# Reworking an antibody against Regulator of ribonuclease activity B

The starting design is an antibody Fv, a paired heavy and light variable domain, with no well-defined place on its target, Regulator of ribonuclease activity B from *Humibacillus xanthopallidus*. All structures and binding changes here are computed predictions rather than experimental observations.

Target sequence: MDAEHLLVFPDREAAELVAEQLEAAGLEGVRVVREALAGEDDSEAHEWAVHVRTPDEPAYAVEFLAIAERHDGWYDPHPHG

Starting design: VH: QVQLLESGAELARPGASVKLSCKASGYTFTDYYMQWVRQRPGQGLEWIGAIYPYNGNSRYSQKFKGKATLTADTSSSTASMQLSSLASEDSAVYYCARKEVYFEYWGQGTSVTVSS VL: DIQMTQSPSSLSASLGGKVTITCKANQDVYIGLAWYQHKPGKGPRLLIYYLSSLASGISSRFSGSGSGRDYSFSISNLEPEDAATYYCLQSHRRQRTFGGGTKLEIK

The predicted pose of the binder on its target:
């Protein structure tokens, strides 16, 4: 059973560094996507989302939140909805 | 050991600007965002913003856009916050903080007093 | 922005007692919630992170819980040094938002 994770960063370089770290750790499905903000600070502002897929285990949420916070980002364990 | 040493107390007149500094040691300065928080007398904590010393990018709480300007000098491992157009409500203790996972490392605070 | 409404704003309790403080968010913050203790003249001290995890060196007299938009923090077996102001902090979104604080007095 797989879980989708979204780590979102205000800075492209931070997102790219995190994605490299996740790939180096052997995680699958890692990709960085530029996302338009909707209903937040500015509709023209962009965030940088790091997507990753893992087995559905609680430990991943704790680790991904920590990684996101280290880089002033935020974490969404349920990006589809 | 991580240490954040903040600059000394500031006394300013309304309309002036001050620049507060936070010198970091014990870690790689460019690897972590530096956070800024204030506490007005008798009030709670307010997050001001954060800066990424790696590239100088900063983010601000909506309340502090236009009031605070964050910079970082990687050669001296020093983060700075300039407060502009000071008013009496800007009298507060200002903290720098770094998080590993959450806000674990705090400076000792810098008092800013705005008086006429 | 995520807004945190913390209550009560102040309370008084007896040594050995228990207190509970709440924070309500205007949207789900998942596990991105922490609790801090703040005493005058010092930087804030982290007590609880990820809703319910104790920070290093923090007594198990402190506890946290919650889900959705409602979060709770408790101190059991109150000691004199627990007199302080307590804050929740959400870190789920780009903005970091503290609750308004709860001043605890030990009588």
């Amino acid at each position: 059973m797989d879980a989708e994770h979204l780590l979102v960063f205000p800075d492209r370089e931070a997102a790219e560094l995190v994605a490299e770290q996740l790939e180096a750790a052997g995680l699958e499905g890692v990709r960085v996507v530029r996302e338009a903000l909707a209903g937040e600070d500015d509709s023209e502002a962009h965030e940088w989302a790091v997507h990753v897929r893992t087995p559905d285990e609680p430990a991943y949420a704790v680790e991904f939140l920590a990684i996101a916070e280290r880089h002033d980002g935020w974490y969404d364990p349920h990006p589809h909805g | 050991q991580v240490q954040l040493l903040e600059s000394g107390a500031e006394l300013a007149r309304p309309g002036a600007s001050v620049k507060l500094s936070c010198k970091a040691s014990g870690y790689t300065f460019t690897d972590y965002y530096m956070q800024w928080v204030r506490q007005r007398p008798g009030q709670g904590l307010e997050w001001i913003g954060a800066i990424y010393p790696y590239n100088g990018n900063s983010r601000y709480s909506q309340k502090f856009k236009g009031k605070a300007t964050l910079t970082a000098d990687t050669s001296s491992s020093t983060a700075s916050m300039q407060l502009s157009s000071l008013a009496s409500e800007d009298s507060a203790v200002y903290y720098c903080a770094r998080k590993e996972v959450y806000f674990e490392y705090w400076g000792q605070g810098t008092s800013v007093t705005v008086s006429s | 922005d995520i807004q945190m409404t913390q209550s009560p704003s102040s309370l008084s309790a007896s040594l050995g007692g228990k207190v509970t403080i709440t924070c309500k968010a205007n949207q789900d913050v998942y596990i991105g919630l922490a609790w801090y203790q703040h005493k005058p003249g010092k930087g804030p001290r982290l007590l609880i992170y990820y809703l319910s995890s104790l920070a290093s060196g923090i007594s198990s007299r402190f506890s946290g819980s919650g889900s959705g938009r409602d979060y709770s923090f408790s101190i059991s077996n109150l000691e004199p040094e627990d007199a302080a102001t307590y804050y929740c902090l959400q870190s789920h979104r780009r903005q970091r938002t503290f609750g308004g604080g709860t001043k605890l007095e030990i009588k």

Antibody residues carry H: or L: for the heavy or light chain and are numbered sequentially along each; residues without a prefix are the target's. Each variant is built on and compared with the template, the best design so far.

## Around the binding loops

The first variant combines H:Y52V, H:N57Y and H:R59K in CDR-H2, where the original residues have no identifiable partners. Predicted affinity decreases. The antibody still has no settled position, so contacts cannot explain the drop.

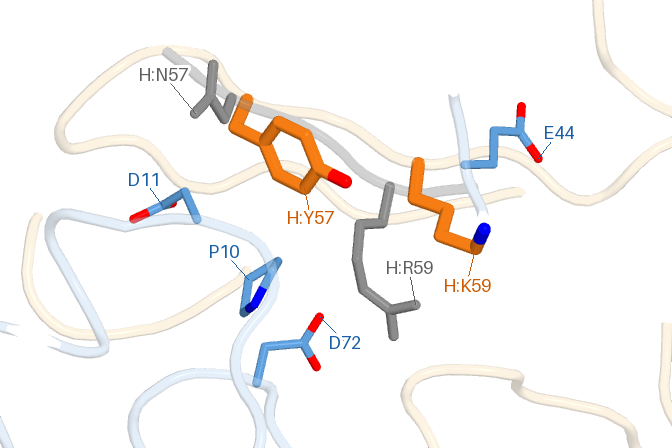
H:R59K and H:N57Y near target Pro10, Asp11, Glu44 and Asp72, with old side chains in gray, new ones in orange and the target in blue. Throughout, dashed lines are the polar contacts of just the one model drawn; the description keeps to bonds found in a majority of the models.

Next, H:Y32S and H:Y52L replace tyrosines in CDR-H1 and CDR-H2, while L:R93Y adds one to CDR-L3. Again the old contacts are unknown. Computed binding goes down, and the placement stays too uncertain to suggest why.

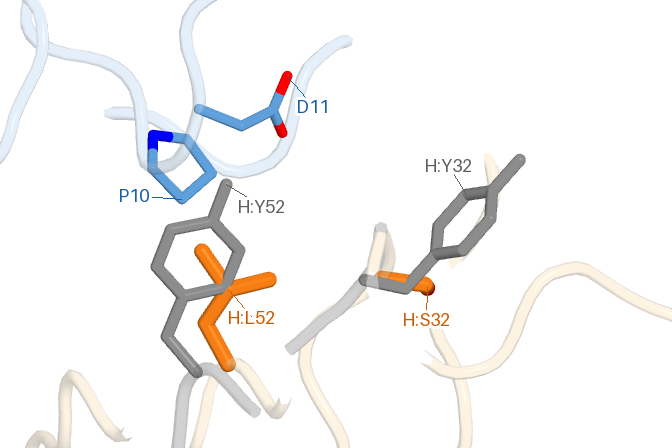
H:Y52L and H:Y32S by target Pro10 and Asp11, with the template overlaid on the variant's pose.

L:Y50M in CDR-L2 comes with L:R94N and L:R96N in CDR-L3, also at positions with no assigned partners. The set is predicted to impair binding. No clear pose emerges, though giving up positive charge may be costly against so acidic a protein.

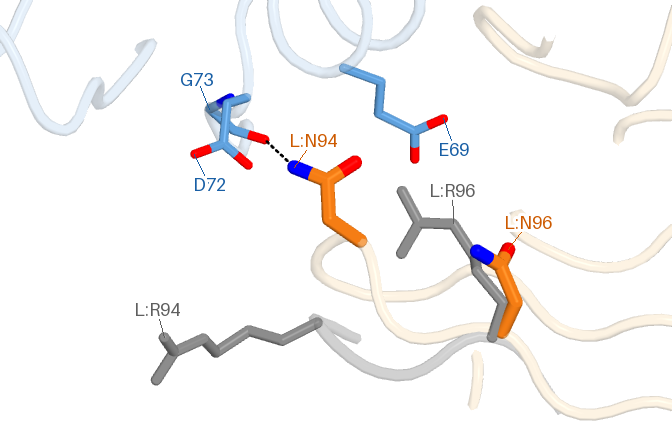
L:R94N and L:R96N near target Glu69, Asp72 and Gly73, with the template overlaid on the variant's pose.

H:V101D puts an acid in CDR-H3, and L:G32A adds a methyl group to CDR-L1. Neither old residue has a known contact. Predicted affinity increases greatly, and this variant becomes the template.

The antibody now has a defined position. H:Asp101 grazes Ala66, Glu69 and Arg70 on a target helix, and L:Ala32 lies at the edge of the same helix. Such light contacts hardly explain the gain. The aspartate may suit Arg70 and the alanine may steady its loop, but their contributions cannot be separated.

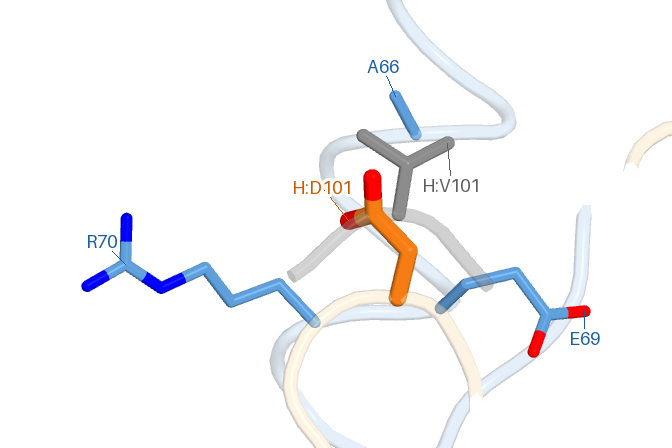
H:V101D beside target Ala66, Glu69 and Arg70.

## The Asp11 loop and the helix around Glu69

The next variant carries H:Y52N, H:R59K and L:I31L. In the template, H:Tyr52 only brushes Asp11 and Leu17, H:Arg59 rests on Pro10 and forms a salt bridge with Asp72, and L:Ile31 leans on Leu65. Computed binding goes up, and all three substitutions are carried forward.

H:Asn52 hydrogen-bonds to Asp11, H:Lys59 keeps the arginine's contacts while adding a bond to the Asp72 backbone, and L:Leu31 shifts to Ala61 and Val62. Elsewhere, H:Asn57 reaches the Pro10 backbone and H:Lys99 pairs with Asp72, while H:Asn55 lets go of Glu13 and L:Tyr30 trades Tyr75 for His78. A better polar fit around the aspartates is a plausible reason, although H:R59K also appeared in the first, discarded variant.

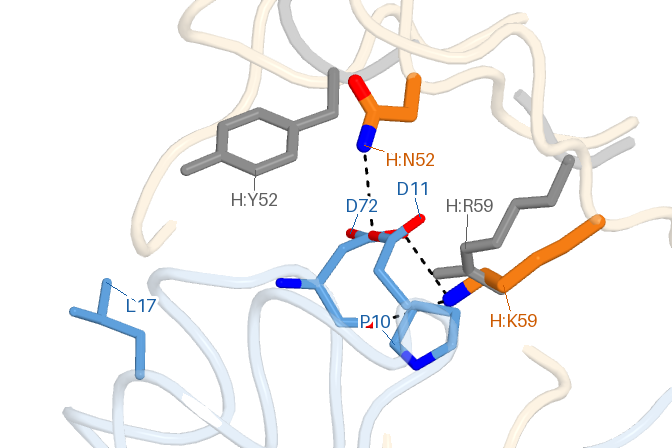
H:R59K and H:Y52N with target Pro10, Asp11, Leu17 and Asp72.

L:A32I enlarges a residue that just reaches Leu65, and L:R96S replaces an arginine that bridges to Glu69 and Asp72. Together they are expected to reduce affinity sharply. The pose becomes uncertain. Serine is too short and uncharged to hold those acids, and isoleucine may crowd the helix.

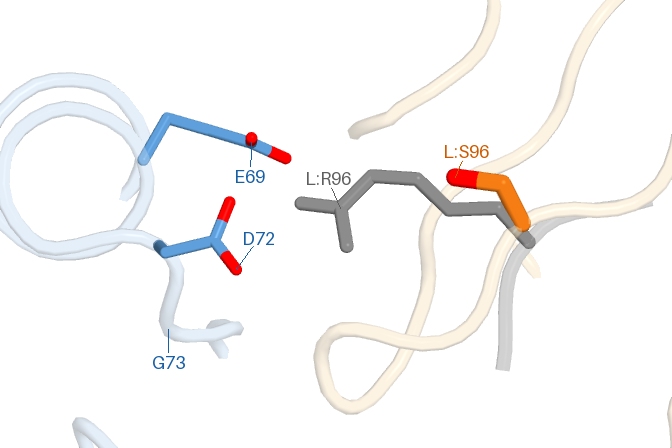
L:R96S, overlaid on the template's pose, by target Glu69, Asp72 and Gly73.

H:K99T and L:R96D change residues that both form salt bridges with Glu69 and Asp72; H:Lys99 also bonds to the Glu69 backbone. Computed binding goes down steeply, and the antibody loses its defined position. The likely cause is electrostatic, since the acidic pair loses positive partners and gains a negative neighbor.

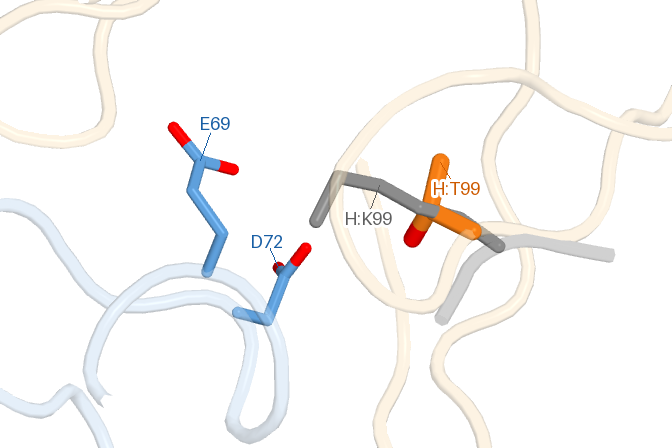
H:K99T, overlaid on the template's pose, by target Glu69 and Asp72.

Another variant joins H:Y33R to L:S91I and L:H92F. H:Tyr33 lies against Pro10 and Asp72 and hydrogen-bonds to Asp11, while L:Ser91 bonds to Glu69 and L:His92 to the Tyr75 backbone. Predicted affinity decreases greatly, with no reliable placement left. Isoleucine and phenylalanine side chains cannot make hydrogen bonds, and arginine, despite its charge, may be a poor replacement for a flat ring.

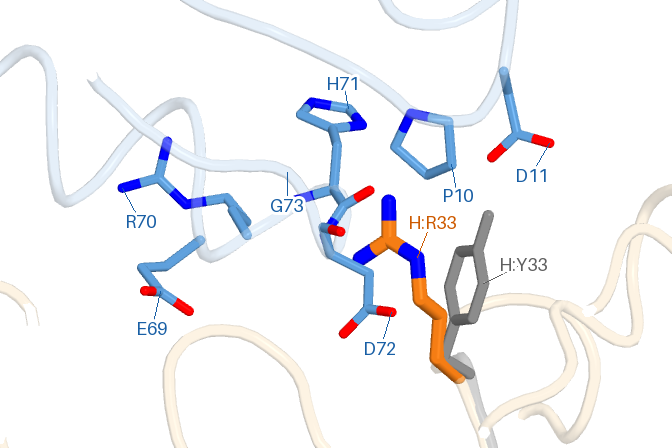
H:Y33R, overlaid on the template's pose, near target Pro10, Asp11 and Glu69 through Gly73.

H:N52T and L:L31F revisit the hydrogen bond to Asp11 and the nonpolar contact with Ala61 and Val62. The pair is predicted to impair binding severely, and the pose is unresolved. Threonine's hydroxyl may fall short of Asp11, or phenylalanine may be too bulky for the helix surface.

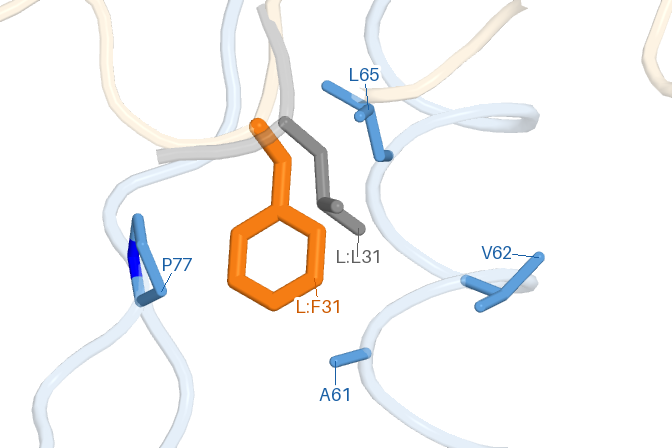
L:L31F among target Ala61, Val62, Leu65 and Pro77.

## The rim and the stretch from Asp72 to His78

L:S53K alters a CDR-L2 residue with no lasting target contact, and L:Q95E alters a CDR-L3 glutamine that hydrogen-bonds to Glu40. This combination is expected to enhance affinity and becomes the template.

Neither new side chain holds on to the target, and the Glu40 bond is gone, so the benefit looks indirect. H:Tyr102 now lies against Glu69, L:Arg93 pairs with Asp76, and L:Arg96 bonds to the Gly73 backbone, while H:Lys59 leaves Pro10. A small reseating of the loops could account for the gain.

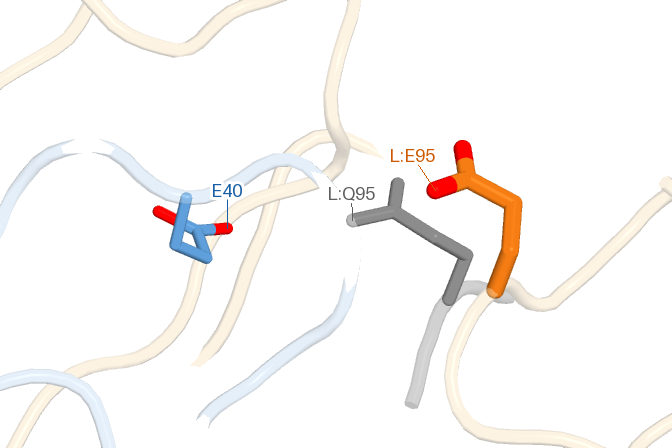
L:Q95E near target Glu40.

H:Y33N, H:Q35K and H:K99S all concern neighbors of Asp72. H:Tyr33 spans it, Pro10 and Asp11; H:Gln35 hydrogen-bonds to it; and H:Lys99 bridges it and Glu69. Computed binding goes down.

H:Asn33 and H:Lys35 both engage Asp72, by a hydrogen bond and a salt bridge respectively, but H:Ser99 makes no stable contact. The CDR-H2 asparagines also lose hydrogen bonds to Asp11 and Pro10. Serving Asp72 apparently does not make up for loosening the hold on Glu69 and the Asp11 loop.

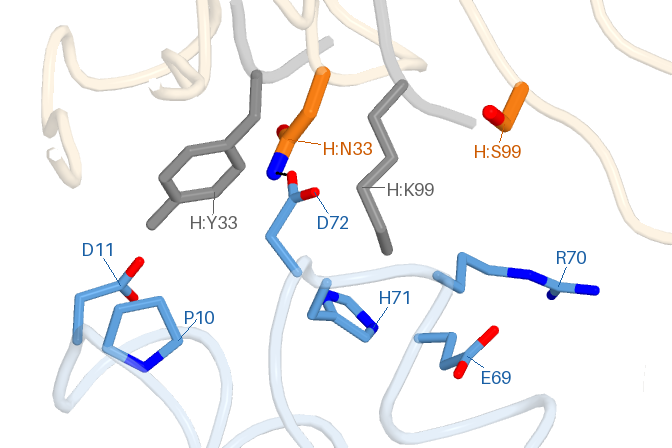
H:Y33N and H:K99S with target Pro10, Asp11 and Glu69 through Asp72.

H:Y102Q replaces a tyrosine that covers and hydrogen-bonds to Glu69, and L:Y30P replaces one resting on Pro77 and His78. Predicted affinity decreases.

H:Gln102 does not stay on the target, and L:Pro30 reaches only Pro77. H:Lys99 loses its Glu69 salt bridge, L:Ser91 its Glu69 bond and L:Arg93 its pairing with Asp76. New contacts, including a bond from L:Tyr50 to Glu69, do not appear to compensate. The rings may help position their polar neighbors.

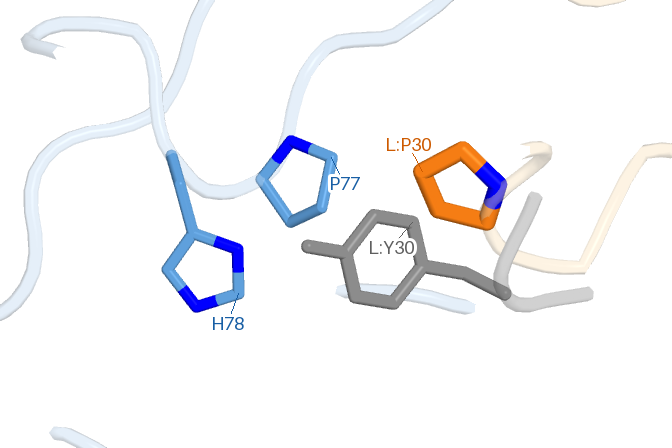
L:Y30P beside target Pro77 and His78.

H:Y33R returns, this time with L:R93S and L:R94Y. Besides the tyrosine's contacts with Pro10, Asp11 and Asp72, the changes involve L:Arg93, which lies on Trp74 and pairs with Asp76, and L:Arg94, which rests against Leu37 and Glu47. Computed binding goes down a long way, and the complex has no dependable arrangement. Both variants with H:Arg33 fare this way, but lost charge and reach in CDR-L3 could equally be responsible.

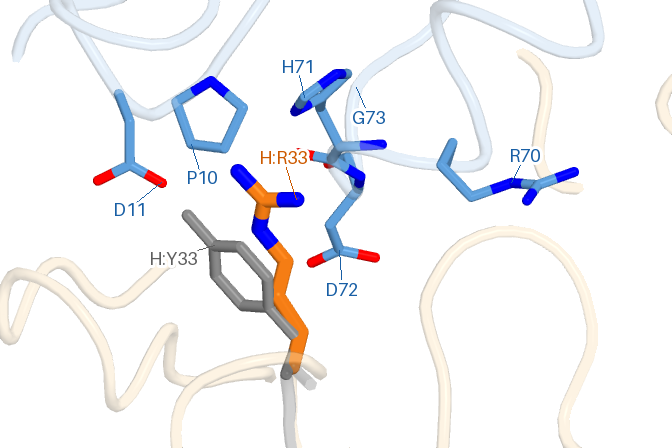
H:Y33R, overlaid on the template's pose, near target Pro10, Asp11 and Arg70 through Gly73.

H:N55S shortens a side chain that hydrogen-bonds to Asp11. Its companion, L:H92I, replaces the histidine that bonds to the Tyr75 backbone and touches Asp76. A large decrease in affinity is predicted, and the pose is no longer clear. As with phenylalanine earlier, a nonpolar residue at L:92 may leave the target's backbone without a partner, and serine may not reach Asp11.

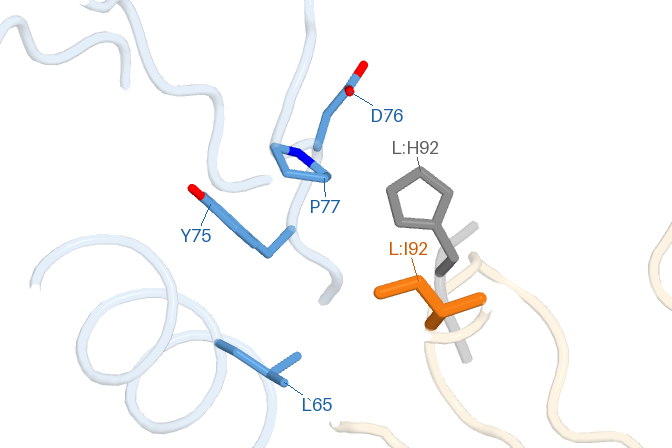
L:H92I near target Leu65, Tyr75, Asp76 and Pro77.

## The helix face and its surroundings

H:N52H, H:D101G and L:A32P change, respectively, a hydrogen bond to Asp11, what is now a salt bridge to Arg70, and a glancing contact with Leu65. They are expected to reduce affinity drastically. The antibody cannot be placed with confidence. Glycine offers Arg70 no charge, proline may distort CDR-L1, and histidine may not reproduce asparagine's geometry.

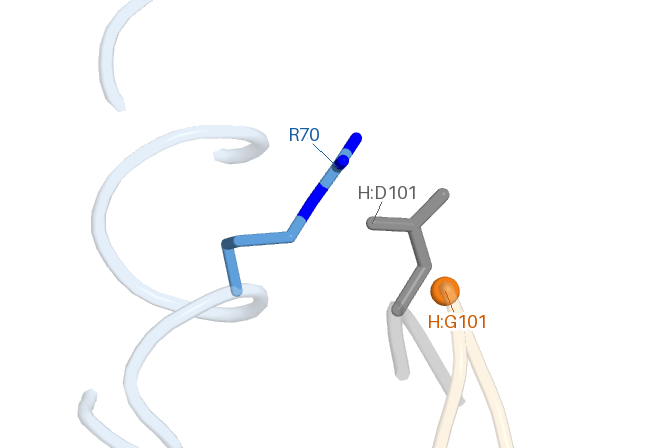
H:D101G, overlaid on the template's pose, by target Arg70.

L:A32L again changes the alanine beside Leu65, while L:Y50I replaces a tyrosine lying across Leu65, Ala66 and Glu69. Predicted affinity decreases steeply, and no firm pose remains. Isoleucine probably cannot cover the helix as the ring does. Every replacement of L:Ala32 has accompanied a large loss, which suggests limited room, though none was tested alone.

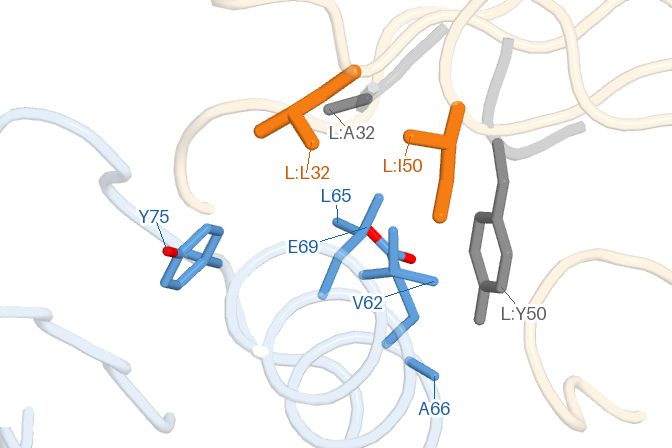
L:Y50I and L:A32L near target Val62, Leu65, Ala66, Glu69 and Tyr75.

H:D31S in CDR-H1 and L:A55Q in CDR-L2 change residues with no persistent target contact. Computed binding is essentially unchanged, and the template stays. The new residues also remain off the target, which probably explains the indifference, although a salt bridge from framework H:Lys65 to Glu40 disappears.

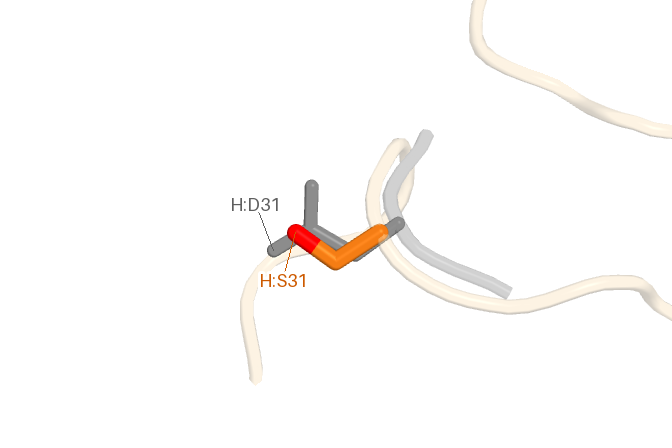
H:D31S, with no target residue close enough to be drawn.

## The whole interface

The best design carries H:Y52N, H:R59K, H:V101D, L:I31L, L:G32A, L:S53K and L:Q95E. It has a confidently modelled interface and far higher predicted affinity than the start.

Final design: VH: QVQLLESGAELARPGASVKLSCKASGYTFTDYYMQWVRQRPGQGLEWIGAINPYNGNSKYSQKFKGKATLTADTSSSTASMQLSSLASEDSAVYYCARKEDYFEYWGQGTSVTVSS VL: DIQMTQSPSSLSASLGGKVTITCKANQDVYLALAWYQHKPGKGPRLLIYYLSKLASGISSRFSGSGSGRDYSFSISNLEPEDAATYYCLQSHRRERTFGGGTKLEIK

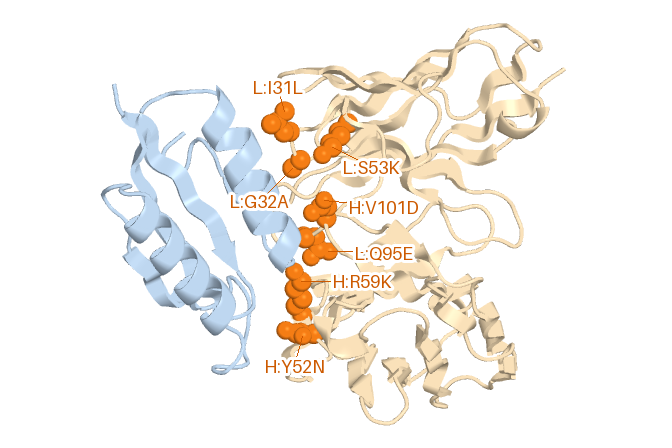
The final complex, with the target pale blue, the antibody pale orange and side chains that differ from the start as orange spheres.

Because substitutions came in groups, the preferences at individual positions are inferences. Above all, the predictions favor long, positive side chains around the target's Glu69 and Asp72, supplied by H:Lys59, H:Lys99 and L:Arg96 and supported by hydrogen bonds from H:Gln35, H:Tyr102 and L:Ser91. Neighboring Arg70 suits an acid, H:Asp101.

At Pro10 and Asp11, they favor the ring of H:Tyr33 and neutral hydrogen-bond donors, the asparagines at H:52, H:55 and H:57. The helix surface from Val62 to Ala66 suits L:Leu31 and a flat L:Tyr50, with a small alanine at L:32. From Trp74 to His78, the preferred partners are L:Arg93 for Asp76, polar L:His92 for the backbone and aromatic L:Tyr30, while L:Arg94 extends to Leu37 and Glu47.

The changes to avoid are removing or reversing the positive charges facing Glu69 and Asp72, swapping hydrogen-bonding side chains for nonpolar ones, replacing the contacting tyrosines, and adding bulk at L:31 or L:32. Contacts with Glu40, at the rim, look dispensable.